Q: A phenylalanine sits in a loop just past the end of a strand, part of a site on aspartate kinase that also takes in neighboring strands and a helix. How does a 64-residue minibinder meet that surface?

The target sequence: MAPRVKLRLLDGAYGVARLHADASIPAWADGAGFLSISRTDDELSVVCRQERIPDDVQSDIGWNCLKLQGPFAFDETGIVLSVIEPLSTNDIGIFVVSTFDGDHLLVKSKDLEKTSELLADAGHSLV

The starting binder: QSKFWYYVIFTVYDKKTKKLYSSTFMTEDLKEAMEVFEKYKKEIKKNASPDYRLTVILASRKRQ

Folding the sequences together gives this model.
């Protein structure tokens, strides 16, 4: 049975900040809303409400955050795939973050309407 | 259909030391990326701890 996922659009706009790979986690990252921090060999990346990112920090702003609404069984698979596959195959860039609390999908604000249409065509819904 | 690189990034944030540890996997194959992503999602559920914050990211970047 193909998953039918409800996604909730979180309030506010989000940004992706880029810091040096060996930087300490900045204090401004912590705050209300969704937060993701990751480190690669090339950068420390912070996703948060865009207004918290200082003006002198390199960032990509204008993202919307969609939370995948449960409930999902702990061992249920294919939920995230069912959501992102229609986007990726239609040239929408994907950015998904999963934590214990659940799954969040970030899309550029310019792509939100097309994302909503593609998700609906696949049987999903924004709530 | 455009081609993407898919990145799966697993991170462990140690709340006591404030240090972040990451592992990165990259592939052109969405299904392979999803398999790795789902493996890490299971690790998050399995290894819940008040001392660590675990995150897995799946992101795409168009190939040039």
């Amino acid at each position: 049975m193909a998953p039918r996922v409800k996604l909730r659009l979180l309030d506010g706009a989000y940004g992706v900040a880029r810091l040096h790979a060996d930087a300490s986690i900045p204090a401004w990252a912590d705050g209300a809303g969704f937060l993701s921090i990751s480190r690669t060999d090339d950068e420390l990346s912070v996703v948060c409400r865009q207004e918290r990112i200082p003006d002198d920090v390199q960032s990509d702003i204008g993202w919307n955050c969609l939370k995948l609404q449960g409930p999902f069984a702990f061992d249920e698979t294919g939920i995230v795939l069912s959501v992102i596959e229609p986007l990726s195959t239609n040239d929408i860039g994907i950015f998904v973050v999963s934590t214990f609390d659940g799954d969040h999908l970030l899309v550029k604000s310019k792509d939100l309407e097309k994302t909503s249409e593609l998700l609906a065509d696949a049987g999903h819904s924004l709530v | 259909q455009s081609k993407f690189w898919y990145y799966v990034i697993f991170t462990v944030y140690d709340k006591k030391t404030k240090k972040l540890y990451s592992s990165t996997f990259m592939t052109e194959d969405l299904k392979e990326a999803m398999e790795v992503f789902e493996k890490y999602k299971k690790e998050i559920k399995k290894n819940a701890s008040p001392d660590y914050r675990l995150t897995v990211i799946l992101a795409s970047r168009k190939r040039q």

A: The binder's third strand pairs with the target strand leading to that phenylalanine, F100, while its helix reaches from target L81 to F100. Structures and outcomes here are all predictions, with no measured affinity behind them. Each design is compared with the best so far, the incumbent. Swapped positions belong to the binder, and the residues they touch belong to the target.

Q: Take I to H at position 57. On the third strand, I57 lies against F95 and V97.

A: This is predicted to destabilize the complex. H57 keeps both contacts, touches S38 and hydrogen bonds to S36. That bond probably cannot repay the cost of putting a polar ring against hydrophobic side chains.

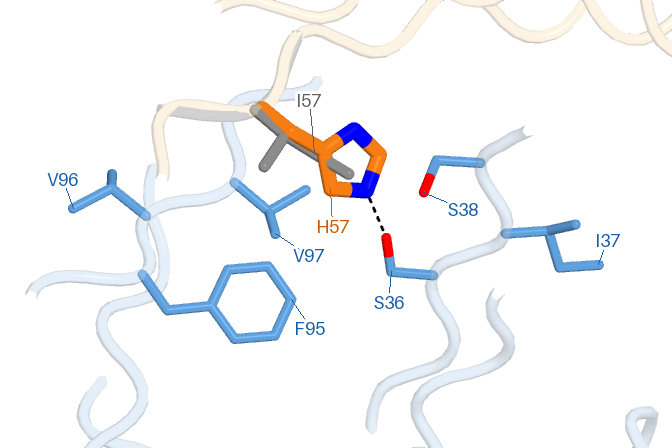
I to H at 57 near target S36, F95 and V97, with the old side chain gray, the new orange and target residues blue. In every panel, a dashed line is a polar contact in that particular model; the text counts only contacts that most of the models share.

Q: What about V to Q at position 56 with L to W at position 58? Both pair their backbones with the target strand, at S98 and V96 respectively, and L58 contacts I84 and I94.

A: Predicted binding is about level, so the incumbent stays. Both backbone pairings vanish: Q56 hydrogen bonds to S38, and W58 meets V16 and F95. The binder seems to settle differently, trading old contacts for new.

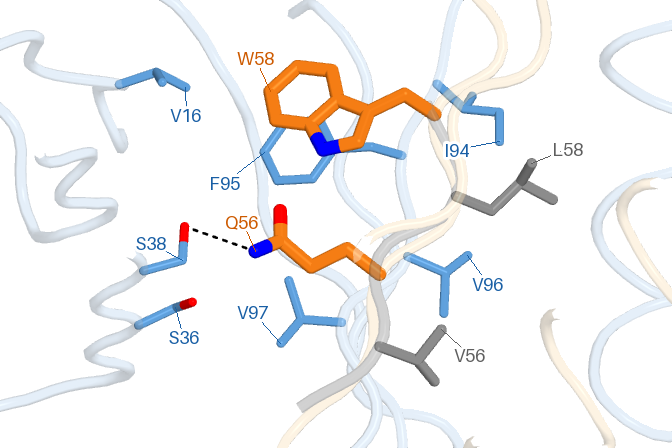
V to Q at 56 and L to W at 58 near target V16, S38 and F95, with the old binder overlaid on the new pose.

Q: And I to Y at position 44, a helix residue resting on T99 and F100?

A: The design is a poorer predicted binder. Y44 hydrogen bonds to the backbone of both, but binder Y13, T55 and V56 lose packing. The larger ring may nudge the binder out of position.

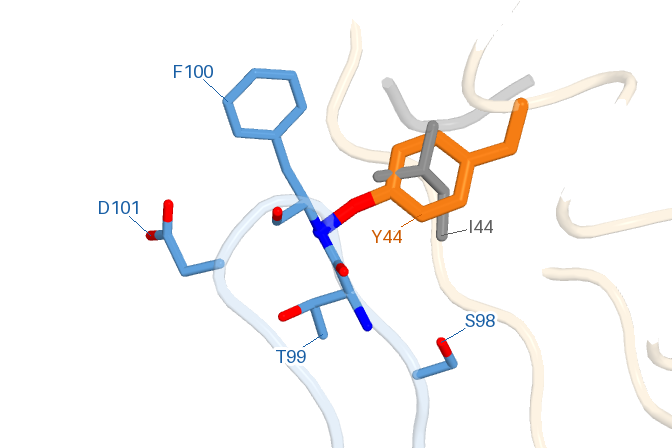
I to Y at 44 beside target T99 and F100.

Q: S to G at position 60? The serine touches I94 and bonds to its backbone through both main chain and side chain.

A: The swap is predicted to destabilize the complex. Only the main-chain bond survives, and binder L58 loses I84. The missing hydroxyl and glycine's flexibility plausibly loosen this end of the strand.

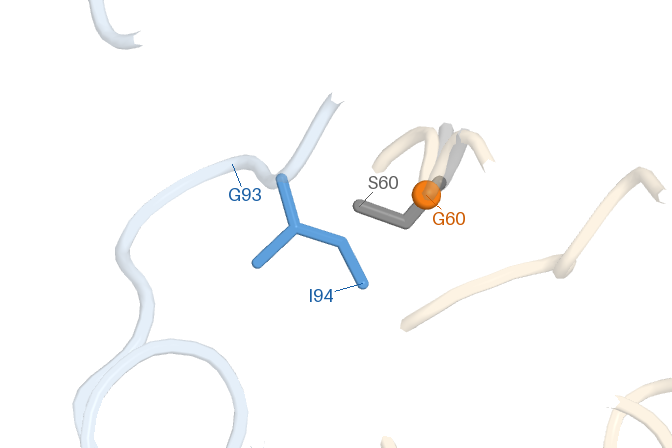
S to G at 60 beside target G93 and I94.

Q: T to S at position 55, where the third strand leans on T99?

A: This gives a better predicted binder and becomes the incumbent. S55 only grazes V97, S98 and T99, and binder L30 loses E85. The contacts do not explain the gain.

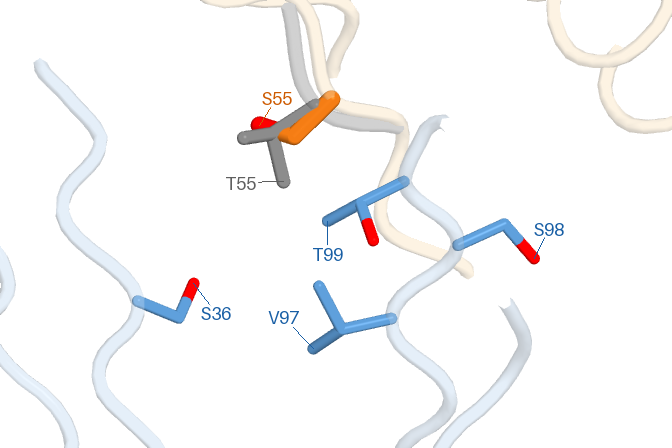
T to S at 55 near target V97, S98 and T99.

Q: Consider L to M at position 54 with L to K at position 58. L54 just brushes S98 through F100, while L58 sits against I84 and I94.

A: Together they are predicted to destabilize the complex severely, and no reliable pose emerges. A charge among hydrophobic residues is the likelier culprit, though neither swap is tested alone.

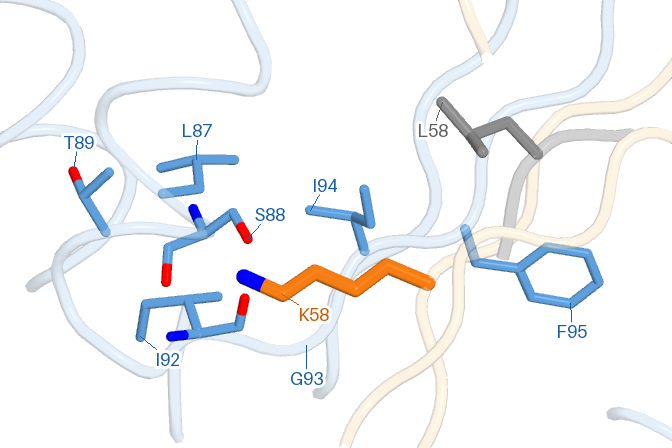
L to K at 58, overlaid on the earlier pose, near target L87, S88 and I94.

Q: L to I at position 20 with I to A at position 57? L20, on the second strand, touches I37 and R39, and I57 covers F95 and V97.

A: Predicted stability hardly moves, and neither is kept. I20 adds I25 and a backbone hydrogen bond with R39, while A57 retains only V97. Either the changes offset each other or position 57 needs little bulk.

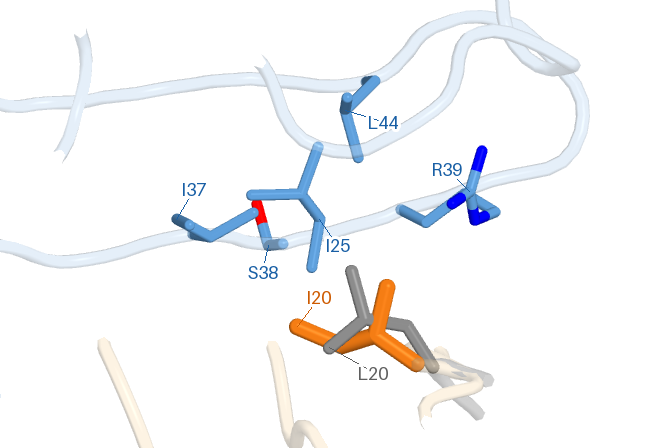
L to I at 20 near target I25, I37 and R39.

Q: How about M to Y at position 34 and S to Y at position 60? M34, on the helix, nestles against V80, L81 and I84, and S60 bonds to I94.

A: The result is a far poorer predicted binder. Y34 bonds to the G78 backbone but loses I84, and Y60 bonds to the backbone of S88 and I92 but gives up the strand pairing with I94. The rings probably overfill these spaces, although the blame cannot be divided.

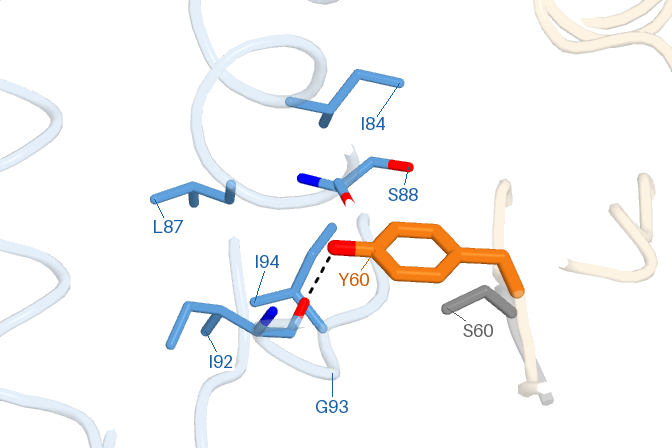
S to Y at 60 near target S88, I92 and I94.

Q: Now A to N at position 48, L to I at position 58 and A to S at position 59. A48, in a loop, touches F100; L58 meets I84 and I94; A59 meets F95.

A: The trio is predicted to stabilize the complex and is carried forward. Those contacts persist, and I58 adds packing with V96. Isoleucine's branched shape suits strands, which may help, but no single swap can claim the credit.

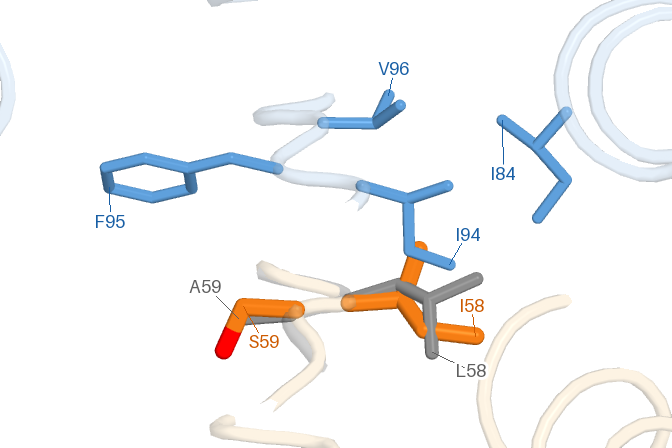
L to I at 58 and A to S at 59 near target I84, I94, F95 and V96.

Q: V to H at position 56, whose backbone pairs with S98?

A: Predicted stability falls sharply, leaving no dependable pose. A rigid, polar ring may not fit where the strands meet.

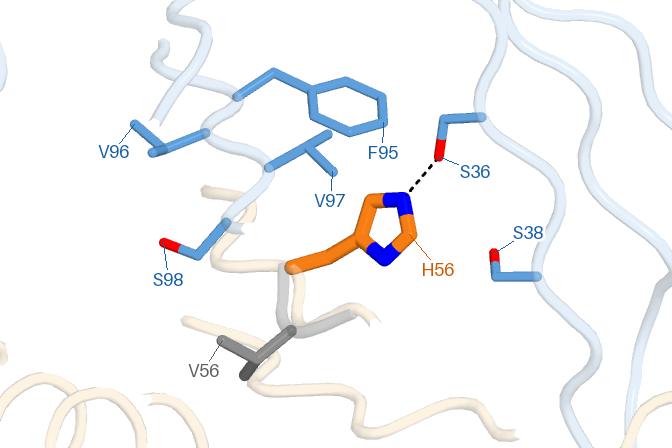
V to H at 56 near target V96, V97 and S98.

Q: E to Q at position 38, L to I at position 54 and V to I at position 56? E38, on the helix, lies at the fringe of T77 and V80, L54 skims S98 through F100, and V56 pairs with S98.

A: These make a poorer predicted binder. Q38 touches T77 and the other two keep their contacts. Binder K3 gains a salt bridge with D91, while binder K45 loses its bond to the F100 backbone. No clear cause stands out.

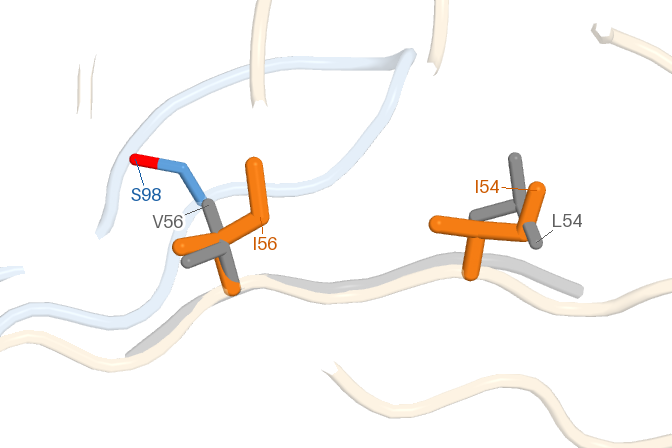
V to I at 56 and L to I at 54 near target S98.

Q: I to L at position 9, T to I at position 11 and K to R at position 42? I9 and T11, on the first strand, lightly touch the stretch from I37 to T40, and K42 grazes T77.

A: The prediction is essentially unchanged, so the incumbent stands. L9 meets T40, I11 meets S38, and R42 has no lasting contact. Extra hydrophobic surface against these small polar residues seems to offer little.

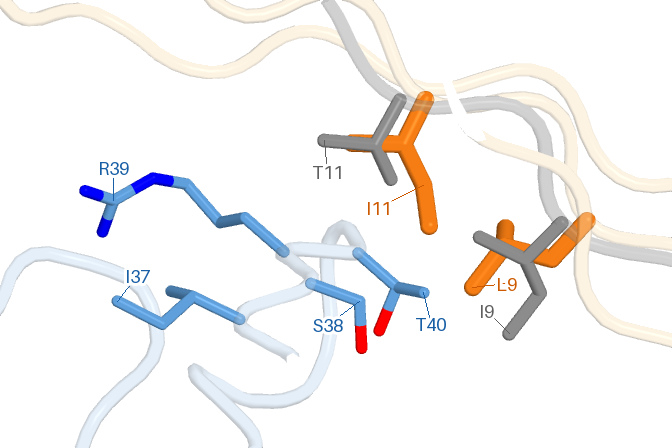
T to I at 11 and I to L at 9 near target S38 and T40.

Q: F to Y at position 4 with K to Y at position 31? F4, on the first strand, rests on D91 and G93, while K31, on the helix, has no steady partner.

A: This design is a better predicted binder and takes over as incumbent. Y4 hydrogen bonds to the side chain and backbone of D91. Y31 lies against L81 and E85 and hydrogen bonds to E85. Tyrosine can cover hydrophobic surface while offering its hydroxyl to an acid, so either swap could contribute.

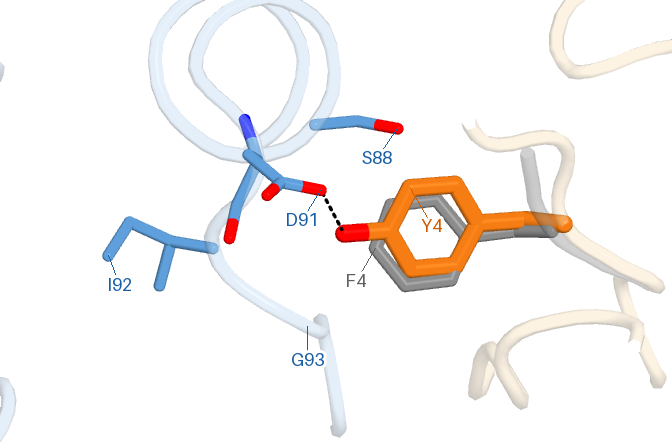
F to Y at 4 beside target D91 and G93.

Q: What does L to I at position 20 do alone? L20 now touches I25, I37 and R39.

A: It leaves predicted stability about the same and is not kept. I20 reaches the same residues, so the two shapes appear interchangeable here.

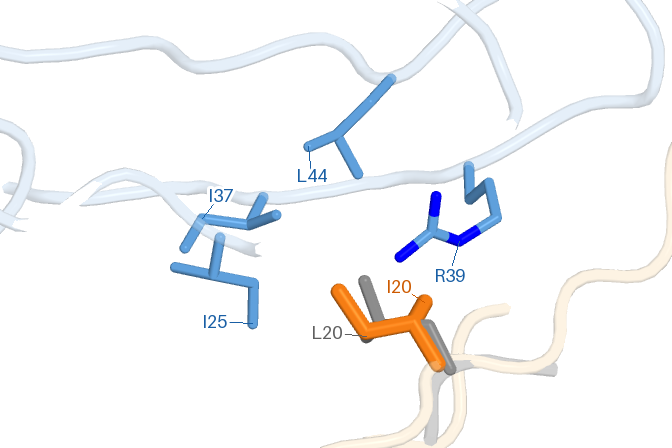
L to I at 20 among target I25, I37, R39 and L44.

Q: And Y to F at position 4, L to I at position 20 and I to A at position 57? Y4 bonds to D91, L20 touches I25, I37 and R39, and I57 covers F95 and V97.

A: The design roughly ties the incumbent in predicted binding and is set aside. F4 trades its hydrogen bonds for packing on S88 and D91 through G93, I20 keeps the same partners, and A57 loses F95. Since the latter two swaps were neutral together before, the hydroxyl at 4 looks dispensable, which points indirectly to Y31 for the earlier gain.

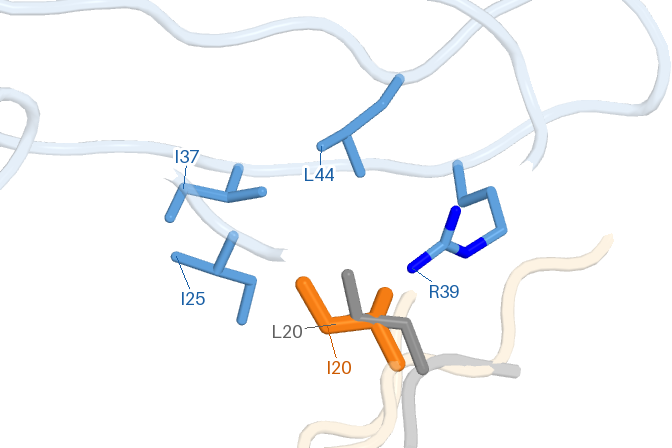
L to I at 20 beside target I25, I37 and R39.

Q: I to V at position 44, against T99 and F100?

A: No appreciable change is predicted, and isoleucine stays. V44 keeps only T99 and binder N48 also loses F100, but binder K45 picks up F100 and bonds to the T99 backbone, perhaps compensating.

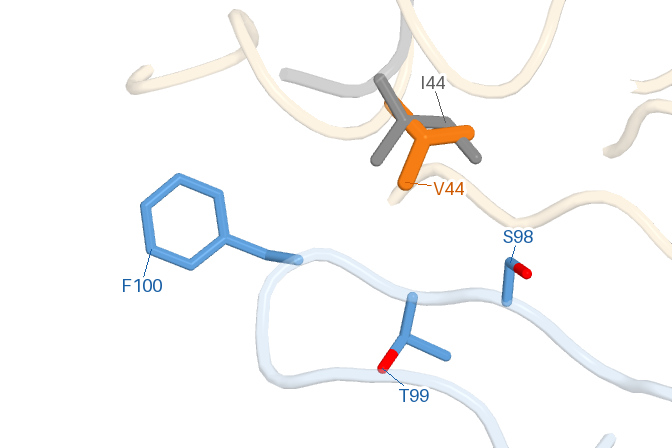
I to V at 44 near target T99 and F100.

Q: S to N at position 2, L to V at position 20 and L to V at position 54? S2 has no regular partner, L20 touches I25, I37 and R39, and L54 skirts S98 through F100.

A: The combination is predicted to destabilize the complex. V20 exchanges I37 for S38, while N2 and V54 remain peripheral. Shorter side chains might weaken packing at the interface or within the binder, but the cause is unresolved.

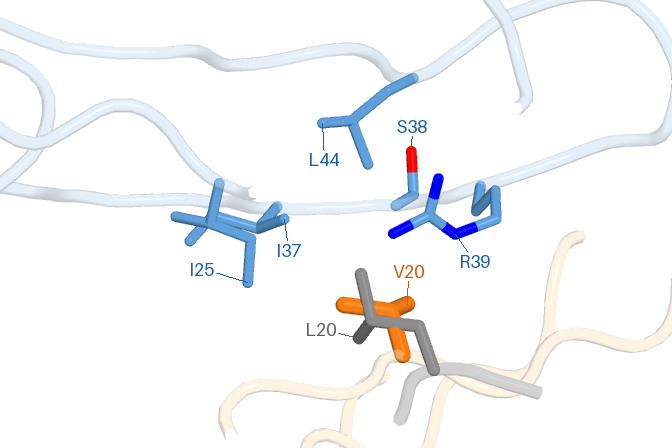
L to V at 20 near target I25, I37, S38 and R39.

Q: K to P at position 41? This helix lysine touches S98 and forms a salt bridge with D103.

A: The design is a much poorer predicted binder, with no trustworthy pose. Proline removes the charge and tends to break helices, and either effect could be responsible.

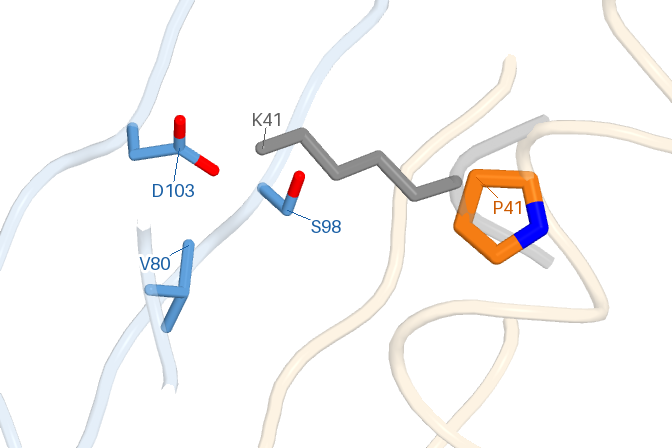
K to P at 41 near target V80, S98 and D103.

Q: Which design is best overall?

A: The incumbent carrying Y4, Y31, N48, S55, I58 and S59. It is a far better predicted binder than the start, with a confidently modelled interface.

Its sequence: QSKYWYYVIFTVYDKKTKKLYSSTFMTEDLYEAMEVFEKYKKEIKKNNSPDYRLSVIISSRKRQ

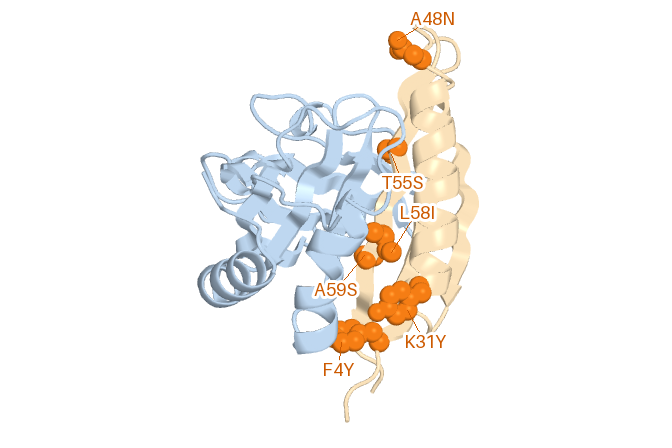
The final complex, with the target pale blue, the binder pale orange and side chains that differ from the start as orange spheres.

Q: What does this target want from a binder?

A: The predictions favor a strand whose backbone at 56, 58 and 60 pairs with target S98, V96 and I94. Its side chains fare best when compact: serine at 55, valine at 56, a nonpolar residue at 57, isoleucine at 58 and serine at 60.

On the binder's helix, they favor methionine at 34 against target V80, L81 and I84, tyrosine at 31 reaching L81 and E85, lysine at 41 facing D103, and isoleucine or valine at 44 beside T99 and F100. At the edges, position 4 accepts phenylalanine or tyrosine, and position 20 leucine or isoleucine.

They disfavor histidine at 56 or 57, tyrosine at 44, glycine at 60 and proline at 41. Lysine at 58 and tyrosine at 34 or 60 are also suspect, though seen only alongside other swaps. Here, a new hydrogen bond seldom appears to make up for a poor fit.